Interviewer: The target is a KOW domain-containing protein from Coralloluteibacterium: MKPTPEQYSAYLSHQPVAGVTVAHGTQVRIAGGAHAGEVGEVSSLAELGDDPRLLVQLESGIEAVVAQSQLESAAR

The starting antibody Fv, numbered sequentially along each chain, is: VH: EVQLQQSGAELVRPGASVKLSCTASGFFFGGLRNHWVKQRPEQGLEWIGRIKLFDGKTRYAPKFQDKATITADTSSNTAYLQLSSLTSEDTAVYYCTRRVVDDDEIMEYWGQGTTLTVSS VL: DIQMTQTTSSLSASLGDRVTISCRASQDLGIAANWYQQKPDGTVKLLIYYASNLASGVPSRFSGSGSGTDYSLTISNLEQEDIATYFCQQQHGSLWTFGGGTKVEIK

Computed backbone of the complex, before any changes:
């Protein structure tokens, strides 16, 4: 499901959004898929559901939408 | 529909400063970065830099590090480009642009451009 | 700084022609290269992102290819509305650099 304006605003203001556990600004490593092994910063919420999808600004310059279950913490 | 509206044309003297604006309207929740691009007459596009709207962090091309200051006001959904110590080389059209990623597709919105003329 | 080089600054072609525009990066970009169209009235539009992905609303006669340092934009069937200047652009490392542009004209 596409987030509502209220859900986007909550996420970007660091307020809780159901099912979303990775905050924007978090440094992450991609565990699987086309971008496996790449690192980046979570920048926004993209899709809600059982496994929310988040927008990640990768160090490669690519902006990727990645399932939350595929994100690992990569403190920098 | 998303639109970027830029401030009007400016005619300024050398040595002055100017502040250009770019206001977004419509739904814009994926467009968290505002970029500024310069185009001198009969020249190509030059990236100036960008700002991340929710934390204010900026990046600049090296050429513009000491020329440009990019700021934003999230309450008015507006980004600003300030240019200092103006010379004839700053005479150009200045564009703002925002990129939105939706369902793994990229949509990109450009403002109409602001003409800056630096003349003695 | 990553340099983007378009060695062809202008070209003339006939309606219906297949046109290919080249761009070379000064370092390996992976696929972090894009193509833009600027119409004569100044309007700028993203055509191709990440080397080969067609942007929303862009006609299917446009296509992009390449990776690493060599990229190309192809117009498979040139139309009057394709008269424009085409810029390649890199976004590797979150910095942008544009190529010098290639102006396409109908002869």

Designer: Every structure, gain, loss and tie here is a computational estimate, not a measurement.

Interviewer: What comes of heavy Leu32 to Gln with heavy Asp102 to Thr?

Designer: The mutant ranks better and becomes the working design. In CDR-H1, Gln32 gives up leucine's packing on target Leu12 and Ser43. In CDR-H3, Thr102 loses a salt bridge to target Lys2 and only grazes target Val65, which heavy Asp103 now packs against. These contacts don't readily explain the gain.

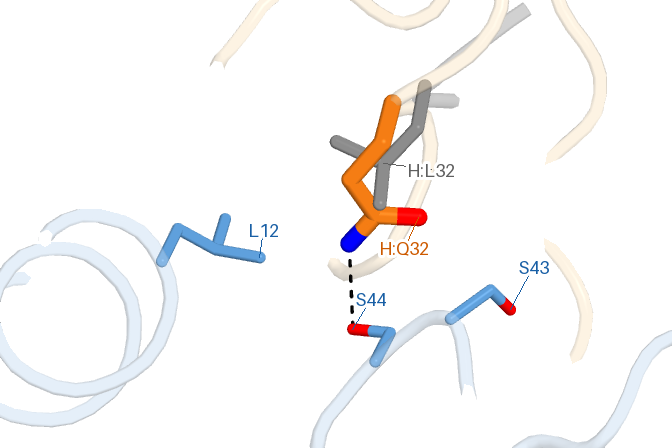
Heavy Leu32 to Gln near target Leu12, Ser43 and Ser44, with the old side chain gray, the new orange and the target blue. Dashes in these pictures mark polar contacts in a single prediction; the discussion ignores those that don't recur across predictions.

Interviewer: And heavy Asp103 to Pro with light Ile31 to Arg?

Designer: It ranks far worse, with no reliable placement on the target. Asp103 had a salt bridge to target Arg53, though it also sat near the like-charged target Glu47. Ile31, in CDR-L1, packed on target Ile62. Either edit could be responsible.

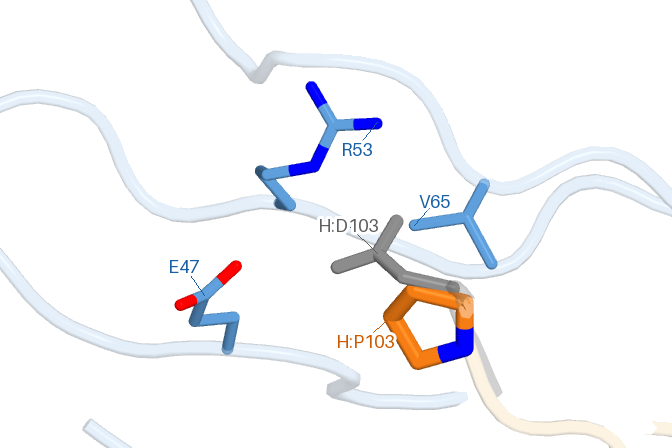
Heavy Asp103 to Pro, overlaid on the earlier pose, with target Glu47, Arg53 and Val65.

Interviewer: What about heavy Gln32 to Glu, heavy Arg99 to Asn and light Tyr50 to Trp?

Designer: The calculation strongly disfavors them and finds no trustworthy pose. Asn99 cannot keep arginine's salt bridge to target Glu63. Tyr50, in CDR-L2, packed on target Ile62 and hydrogen-bonded to the target Glu63 backbone, which a bulkier tryptophan may not manage.

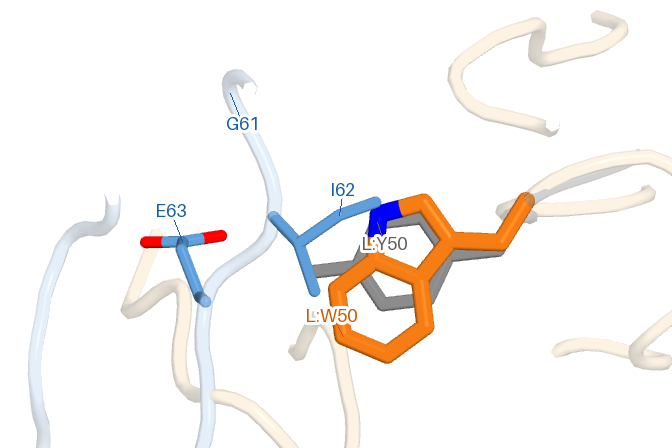
Light Tyr50 to Trp, overlaid on the earlier pose, with target Gly61, Ile62 and Glu63.

Interviewer: Heavy Gln32 to Ile, light Tyr50 to Arg and light His92 to Tyr?

Designer: That set is predicted to be very harmful, and the pose is uncertain. Gln32 had no stable contact, but Tyr50 held the target strand and His92, in CDR-L3, bonded to the backbone of target Ser60. Disturbing both may cost the light chain its grip.

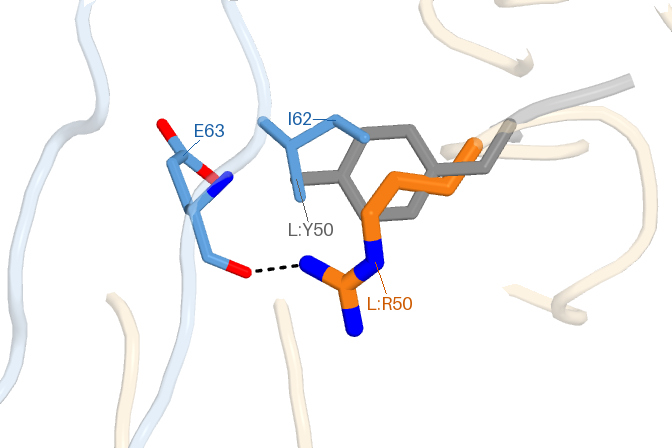
Light Tyr50 to Arg beside target Ile62 and Glu63.

Interviewer: How do heavy Gly31 to Ala, Phe54 to His and Asp103 to Pro fare?

Designer: They are favored by the calculation and carried forward. Ala31 adds a methyl group against target Ser43, and His54, in CDR-H2, keeps the packing on target Leu12. Pro103 rests on target Ala46, giving up the bridge to target Arg53 but removing a negative charge near target Glu47. Heavy Arg99 loses its bridge to target Glu63. No single edit can take the credit.

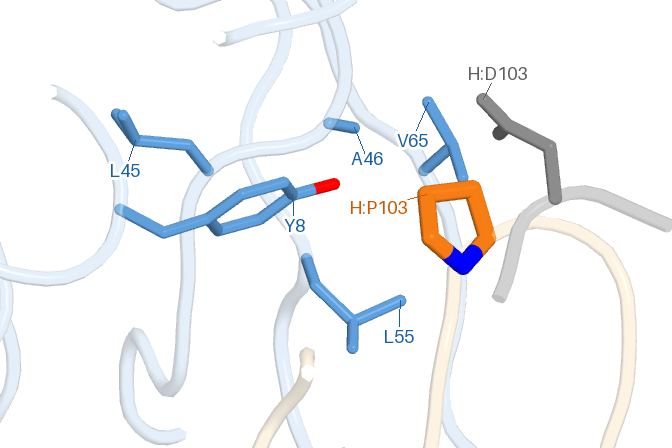
Heavy Asp103 to Pro, with the old binder overlaid on the new pose, near target Ala46, Leu55 and Val65.

Interviewer: Next, heavy Arg33 to His, heavy Pro103 to Trp and light Gly93 to Thr?

Designer: The mutant ranks much worse and has no dependable pose. Arg33 was bridging to target Glu63, which a shorter, mostly neutral histidine would struggle to do. Tryptophan may crowd target Ala46, and threonine may disturb Gly93's backbone hydrogen bond with target Glu59.

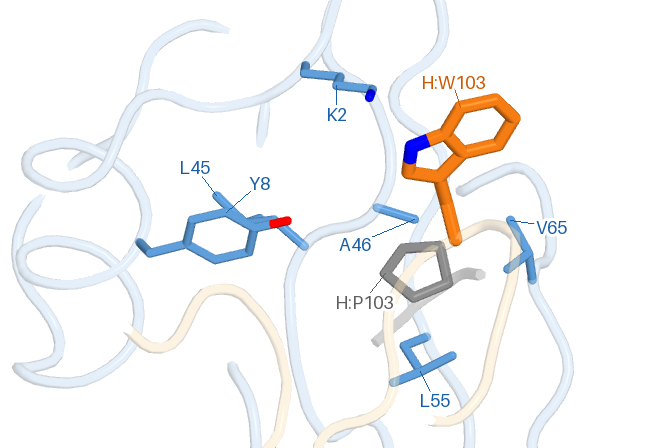
Heavy Pro103 to Trp among target Tyr8, Ala46, Leu55 and Val65.

Interviewer: Light Ala32 to Val with light Gly93 to Arg?

Designer: The pair is disfavored. Val32 extends alanine's contact with target Gly61 to target Ser60 and Ile62, while Arg93 adds a salt bridge to target Glu59. However, light Ile31 comes off target Ile62, and light His92 stops packing on target Ser60. The branched valine may be displacing its neighbors.

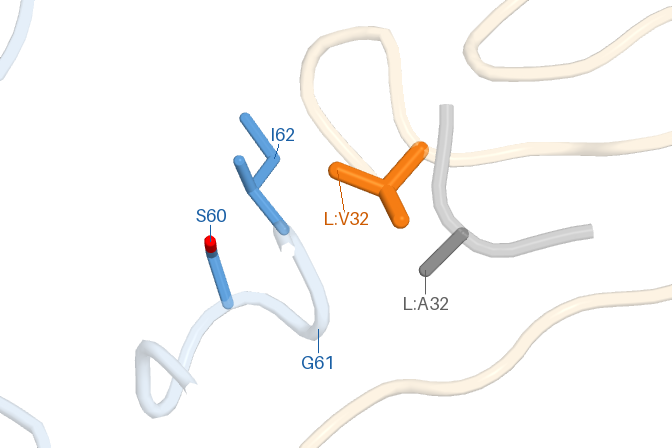
Light Ala32 to Val against target Ser60, Gly61 and Ile62.

Interviewer: What happens with heavy Phe29 to Leu, heavy Pro103 to Val and light Gln91 to Phe?

Designer: The calculation disfavors this mutant heavily. Leu29 still packs on Pro5 and Tyr8 of the target helix, and Val103 reaches target Val65 as well as Ala46. Phe91 packs on target Gly61 but cannot make glutamine's hydrogen bond to its backbone. Covering a backbone polar group without a partner could be costly, though that edit isn't isolated.

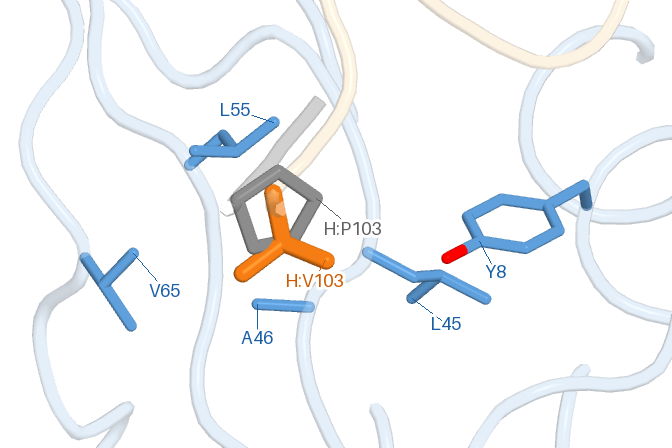
Heavy Pro103 to Val near target Ala46, Leu55 and Val65.

Interviewer: And heavy Phe29 to Leu with light Tyr50 to Lys and light Ser94 to Asp?

Designer: They are predicted to be harmful. Leu29 holds target Tyr8 but loses Pro5, and Asp94 gives up a faint contact with target Gln57. Lys50 still packs on target Ile62 and trades the backbone bond for a salt bridge to target Glu63. Heavy Arg33 switches from that glutamate to target Glu41, so the new bridge may merely replace an old one.

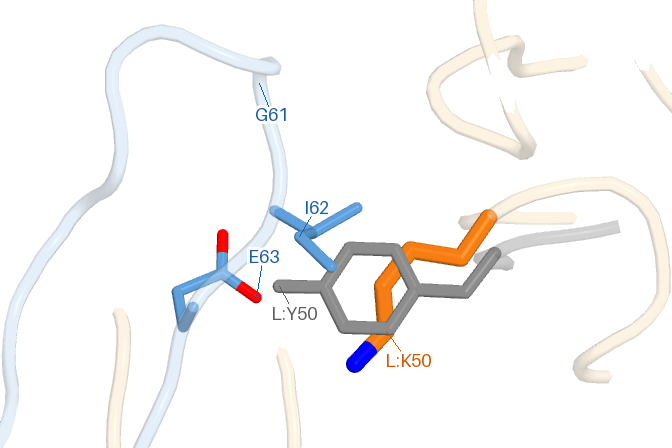
Light Tyr50 to Lys beside target Gly61, Ile62 and Glu63.

Interviewer: Heavy Ala31 to Gly, light His92 to Phe and light Ser94 to Gly?

Designer: This ranks worse, and the pose shifts. Gly31 loses the packing on target Ser43, Phe92 loses the backbone bond to target Ser60, and Gly94 only brushes target Gly61. Heavy His54 also leaves target Leu12. Several small losses may be adding up.

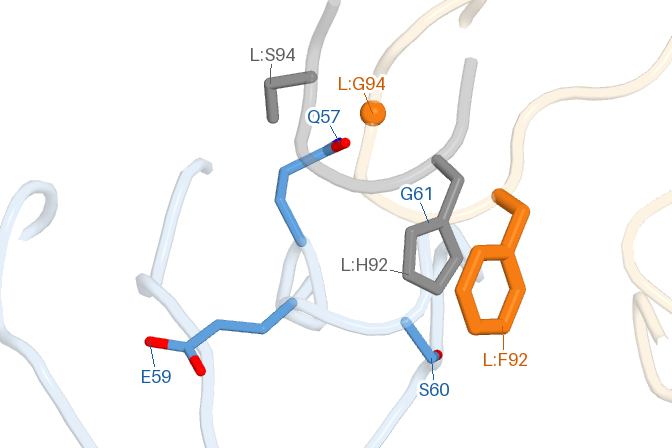
Light His92 to Phe and Ser94 to Gly near target Gln57, Glu59, Ser60 and Gly61.

Interviewer: What about light His92 to Tyr with light Ser94 to Thr?

Designer: The calculation disfavors them. Tyr92 packs on target Ser60 without histidine's backbone bond, while Thr94 makes fuller contact with target Gln57. The extra packing apparently doesn't compensate, but either edit could carry the cost.

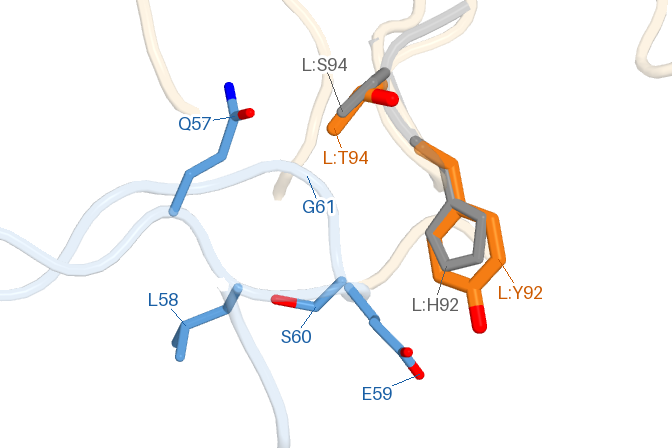
Light His92 to Tyr and Ser94 to Thr along target Gln57 to Gly61.

Interviewer: Light Ile31 to Arg alone?

Designer: It is predicted to be very harmful. Arg31 hardly reaches target Ile62, and heavy Phe29 loses target Pro5. A long, charged side chain seems a poor substitute for isoleucine on this hydrophobic spot. That could also explain the earlier result when it accompanied heavy Pro103.

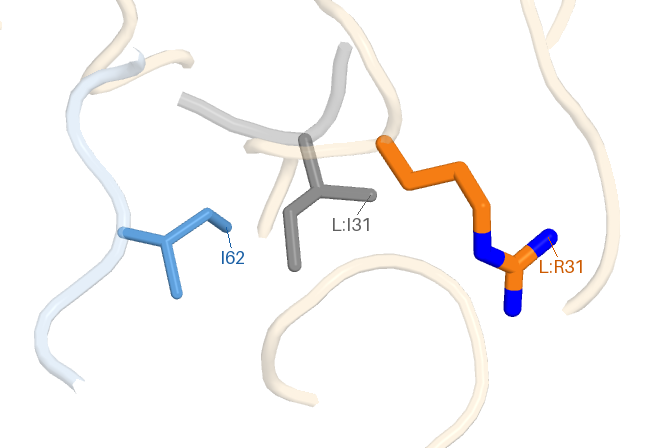
Light Ile31 to Arg beside target Ile62.

Interviewer: And light Gly93 to Arg alone?

Designer: This edit is predicted to be helpful and joins the working design. Arg93 keeps the backbone hydrogen bond with target Glu59, packs along that residue and forms a salt bridge with it. Heavy Lys57 also gains a bridge to target Glu41. A positive charge appears to suit this acidic loop, which points to light Val32 as the liability in the earlier pair.

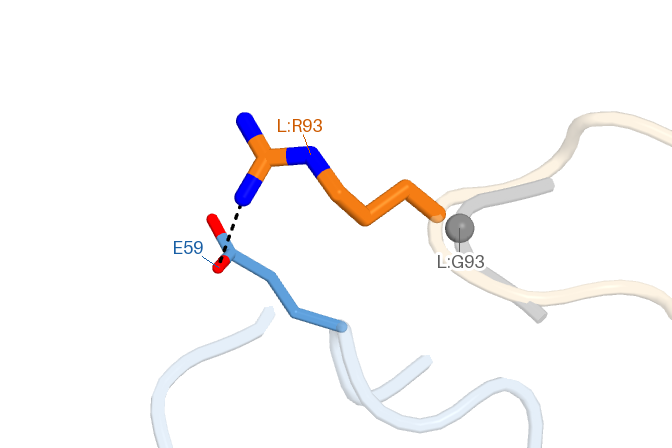
Light Gly93 to Arg beside target Glu59.

Interviewer: How does light His92 to Phe do by itself?

Designer: It is predicted to be harmless, with no gain, so histidine stays. His92 was by now bonded to the backbone of target Glu59. Phe92 packs on target Ser60 instead, and light Ser94 gains a hydrogen bond to target Gln57. With light Arg93 present, histidine's bond seems replaceable.

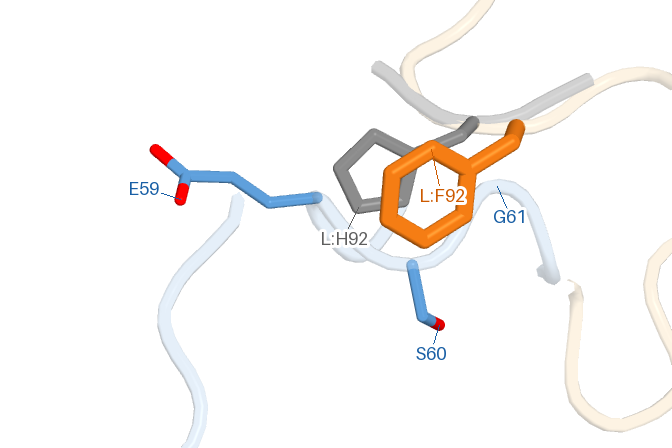
Light His92 to Phe near target Glu59, Ser60 and Gly61.

Interviewer: Light Ala51 to Val?

Designer: The mutant ranks about the same and isn't kept. Neither side chain at this CDR-L2 position makes lasting contact with the target, and the small rearrangements elsewhere seem to cancel.

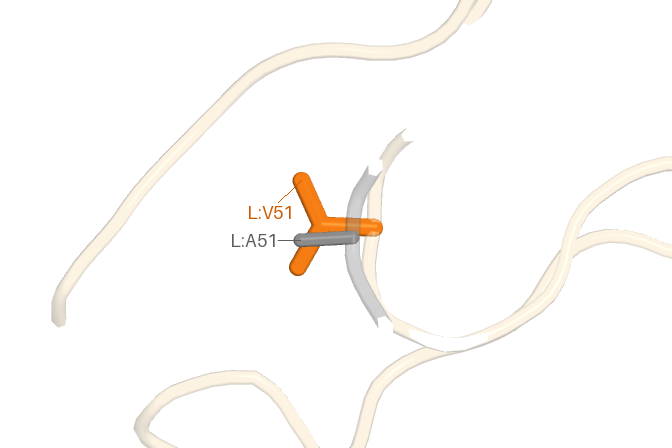
Light Ala51 to Val, with no target residue close enough to draw.

Interviewer: Heavy Gly30 to Glu?

Designer: That ranks worse. Glycine only skimmed target Ser44, whereas Glu30 packs on target Tyr8 and the pose moves. Heavy Ala31 loses target Ser43, and heavy Arg99 replaces heavy Arg33 at target Glu63. The loop may need a small residue here to stay seated.

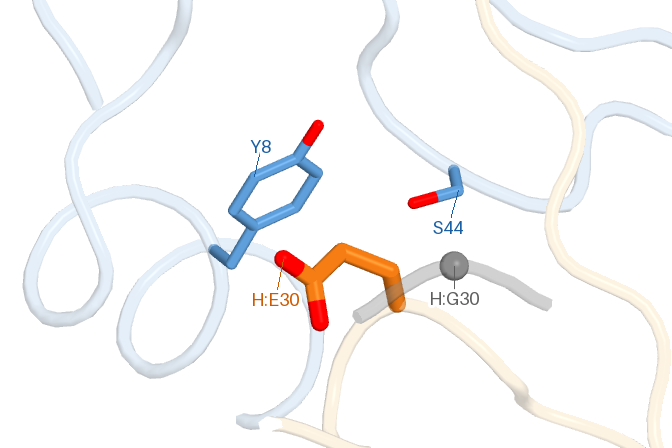
Heavy Gly30 to Glu near target Tyr8 and Ser44.

Interviewer: Heavy Pro103 to Ser with light Arg93 to Leu?

Designer: The calculation strongly disfavors the pair, and the pose shifts. Ser103 swaps packing on target Ala46 for a hydrogen bond to target Glu47. Leu93 loses the salt bridge and packing with target Glu59, and its backbone bond moves to target Ser60. Losing the helpful arginine probably accounts for part of the drop.

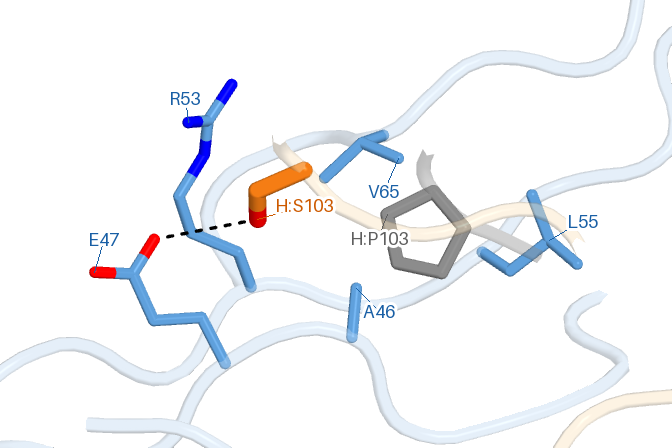
Heavy Pro103 to Ser near target Ala46, Glu47 and Arg53.

Interviewer: What of heavy Gly30 to Glu, heavy Asn34 to Leu and light His92 to Phe?

Designer: They are predicted to be harmful. Glu30 only grazes target Leu12, position 34 makes no stable contact either way, and Phe92 trades the bond to target Glu59 for faint contact with target Ser60 and Gly61. The pose shifts and heavy Ala31 again leaves target Ser43, as with Glu30 alone, making that edit the likeliest cause.

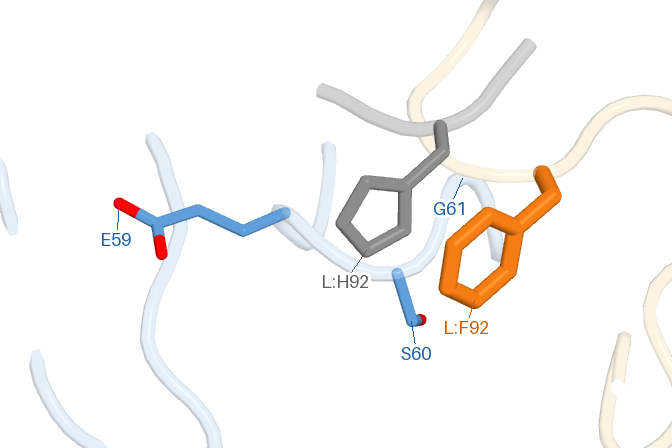
Light His92 to Phe beside target Glu59, Ser60 and Gly61.

Interviewer: Which design comes out on top?

Designer: The one carrying heavy Ala31, Gln32, His54, Thr102 and Pro103, plus light Arg93. It ranks far better than the start, with moderate confidence in its predicted interface. Its sequence is: VH: EVQLQQSGAELVRPGASVKLSCTASGFFFGAQRNHWVKQRPEQGLEWIGRIKLHDGKTRYAPKFQDKATITADTSSNTAYLQLSSLTSEDTAVYYCTRRVVTPDEIMEYWGQGTTLTVSS VL: DIQMTQTTSSLSASLGDRVTISCRASQDLGIAANWYQQKPDGTVKLLIYYASNLASGVPSRFSGSGSGTDYSLTISNLEQEDIATYFCQQQHRSLWTFGGGTKVEIK

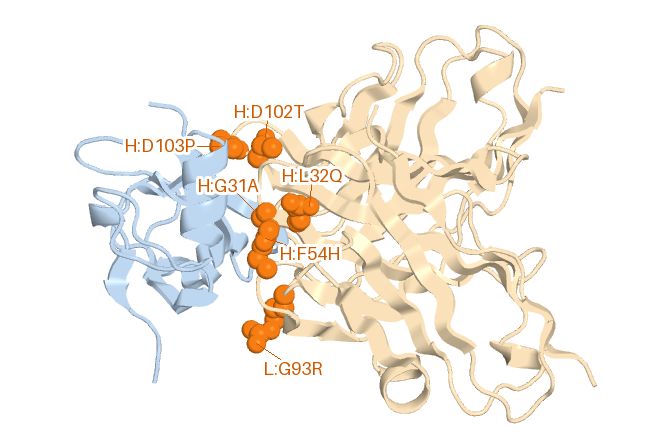
The final complex, with the target pale blue, the binder pale orange and the changed side chains as orange spheres.

Interviewer: So what does this target want from a binder?

Designer: The predictions favor a light chain fitted closely to target Glu59 through Glu63. The clearest evidence is for arginine at light 93, pairing with target Glu59, and hydrophobic isoleucine at light 31, on target Ile62. Light 32 appears best kept small. Light Tyr50 and Gln91 hydrogen-bond to the target backbone, and every mutant replacing them ranks worse, though always alongside other edits.

In the heavy chain, the favored design sets positive Arg33 against target Glu63, and Lys52 and Lys57 against target Glu41. Phe29 and His54 pack on the target helix, while compact Ala31 and Pro103 rest on target Ser43 and Ala46.

The calculations argue against arginine at light 31, glutamate at heavy 30 and probably valine at light 32. An added contact is no predicted gain if it unseats the ones around it.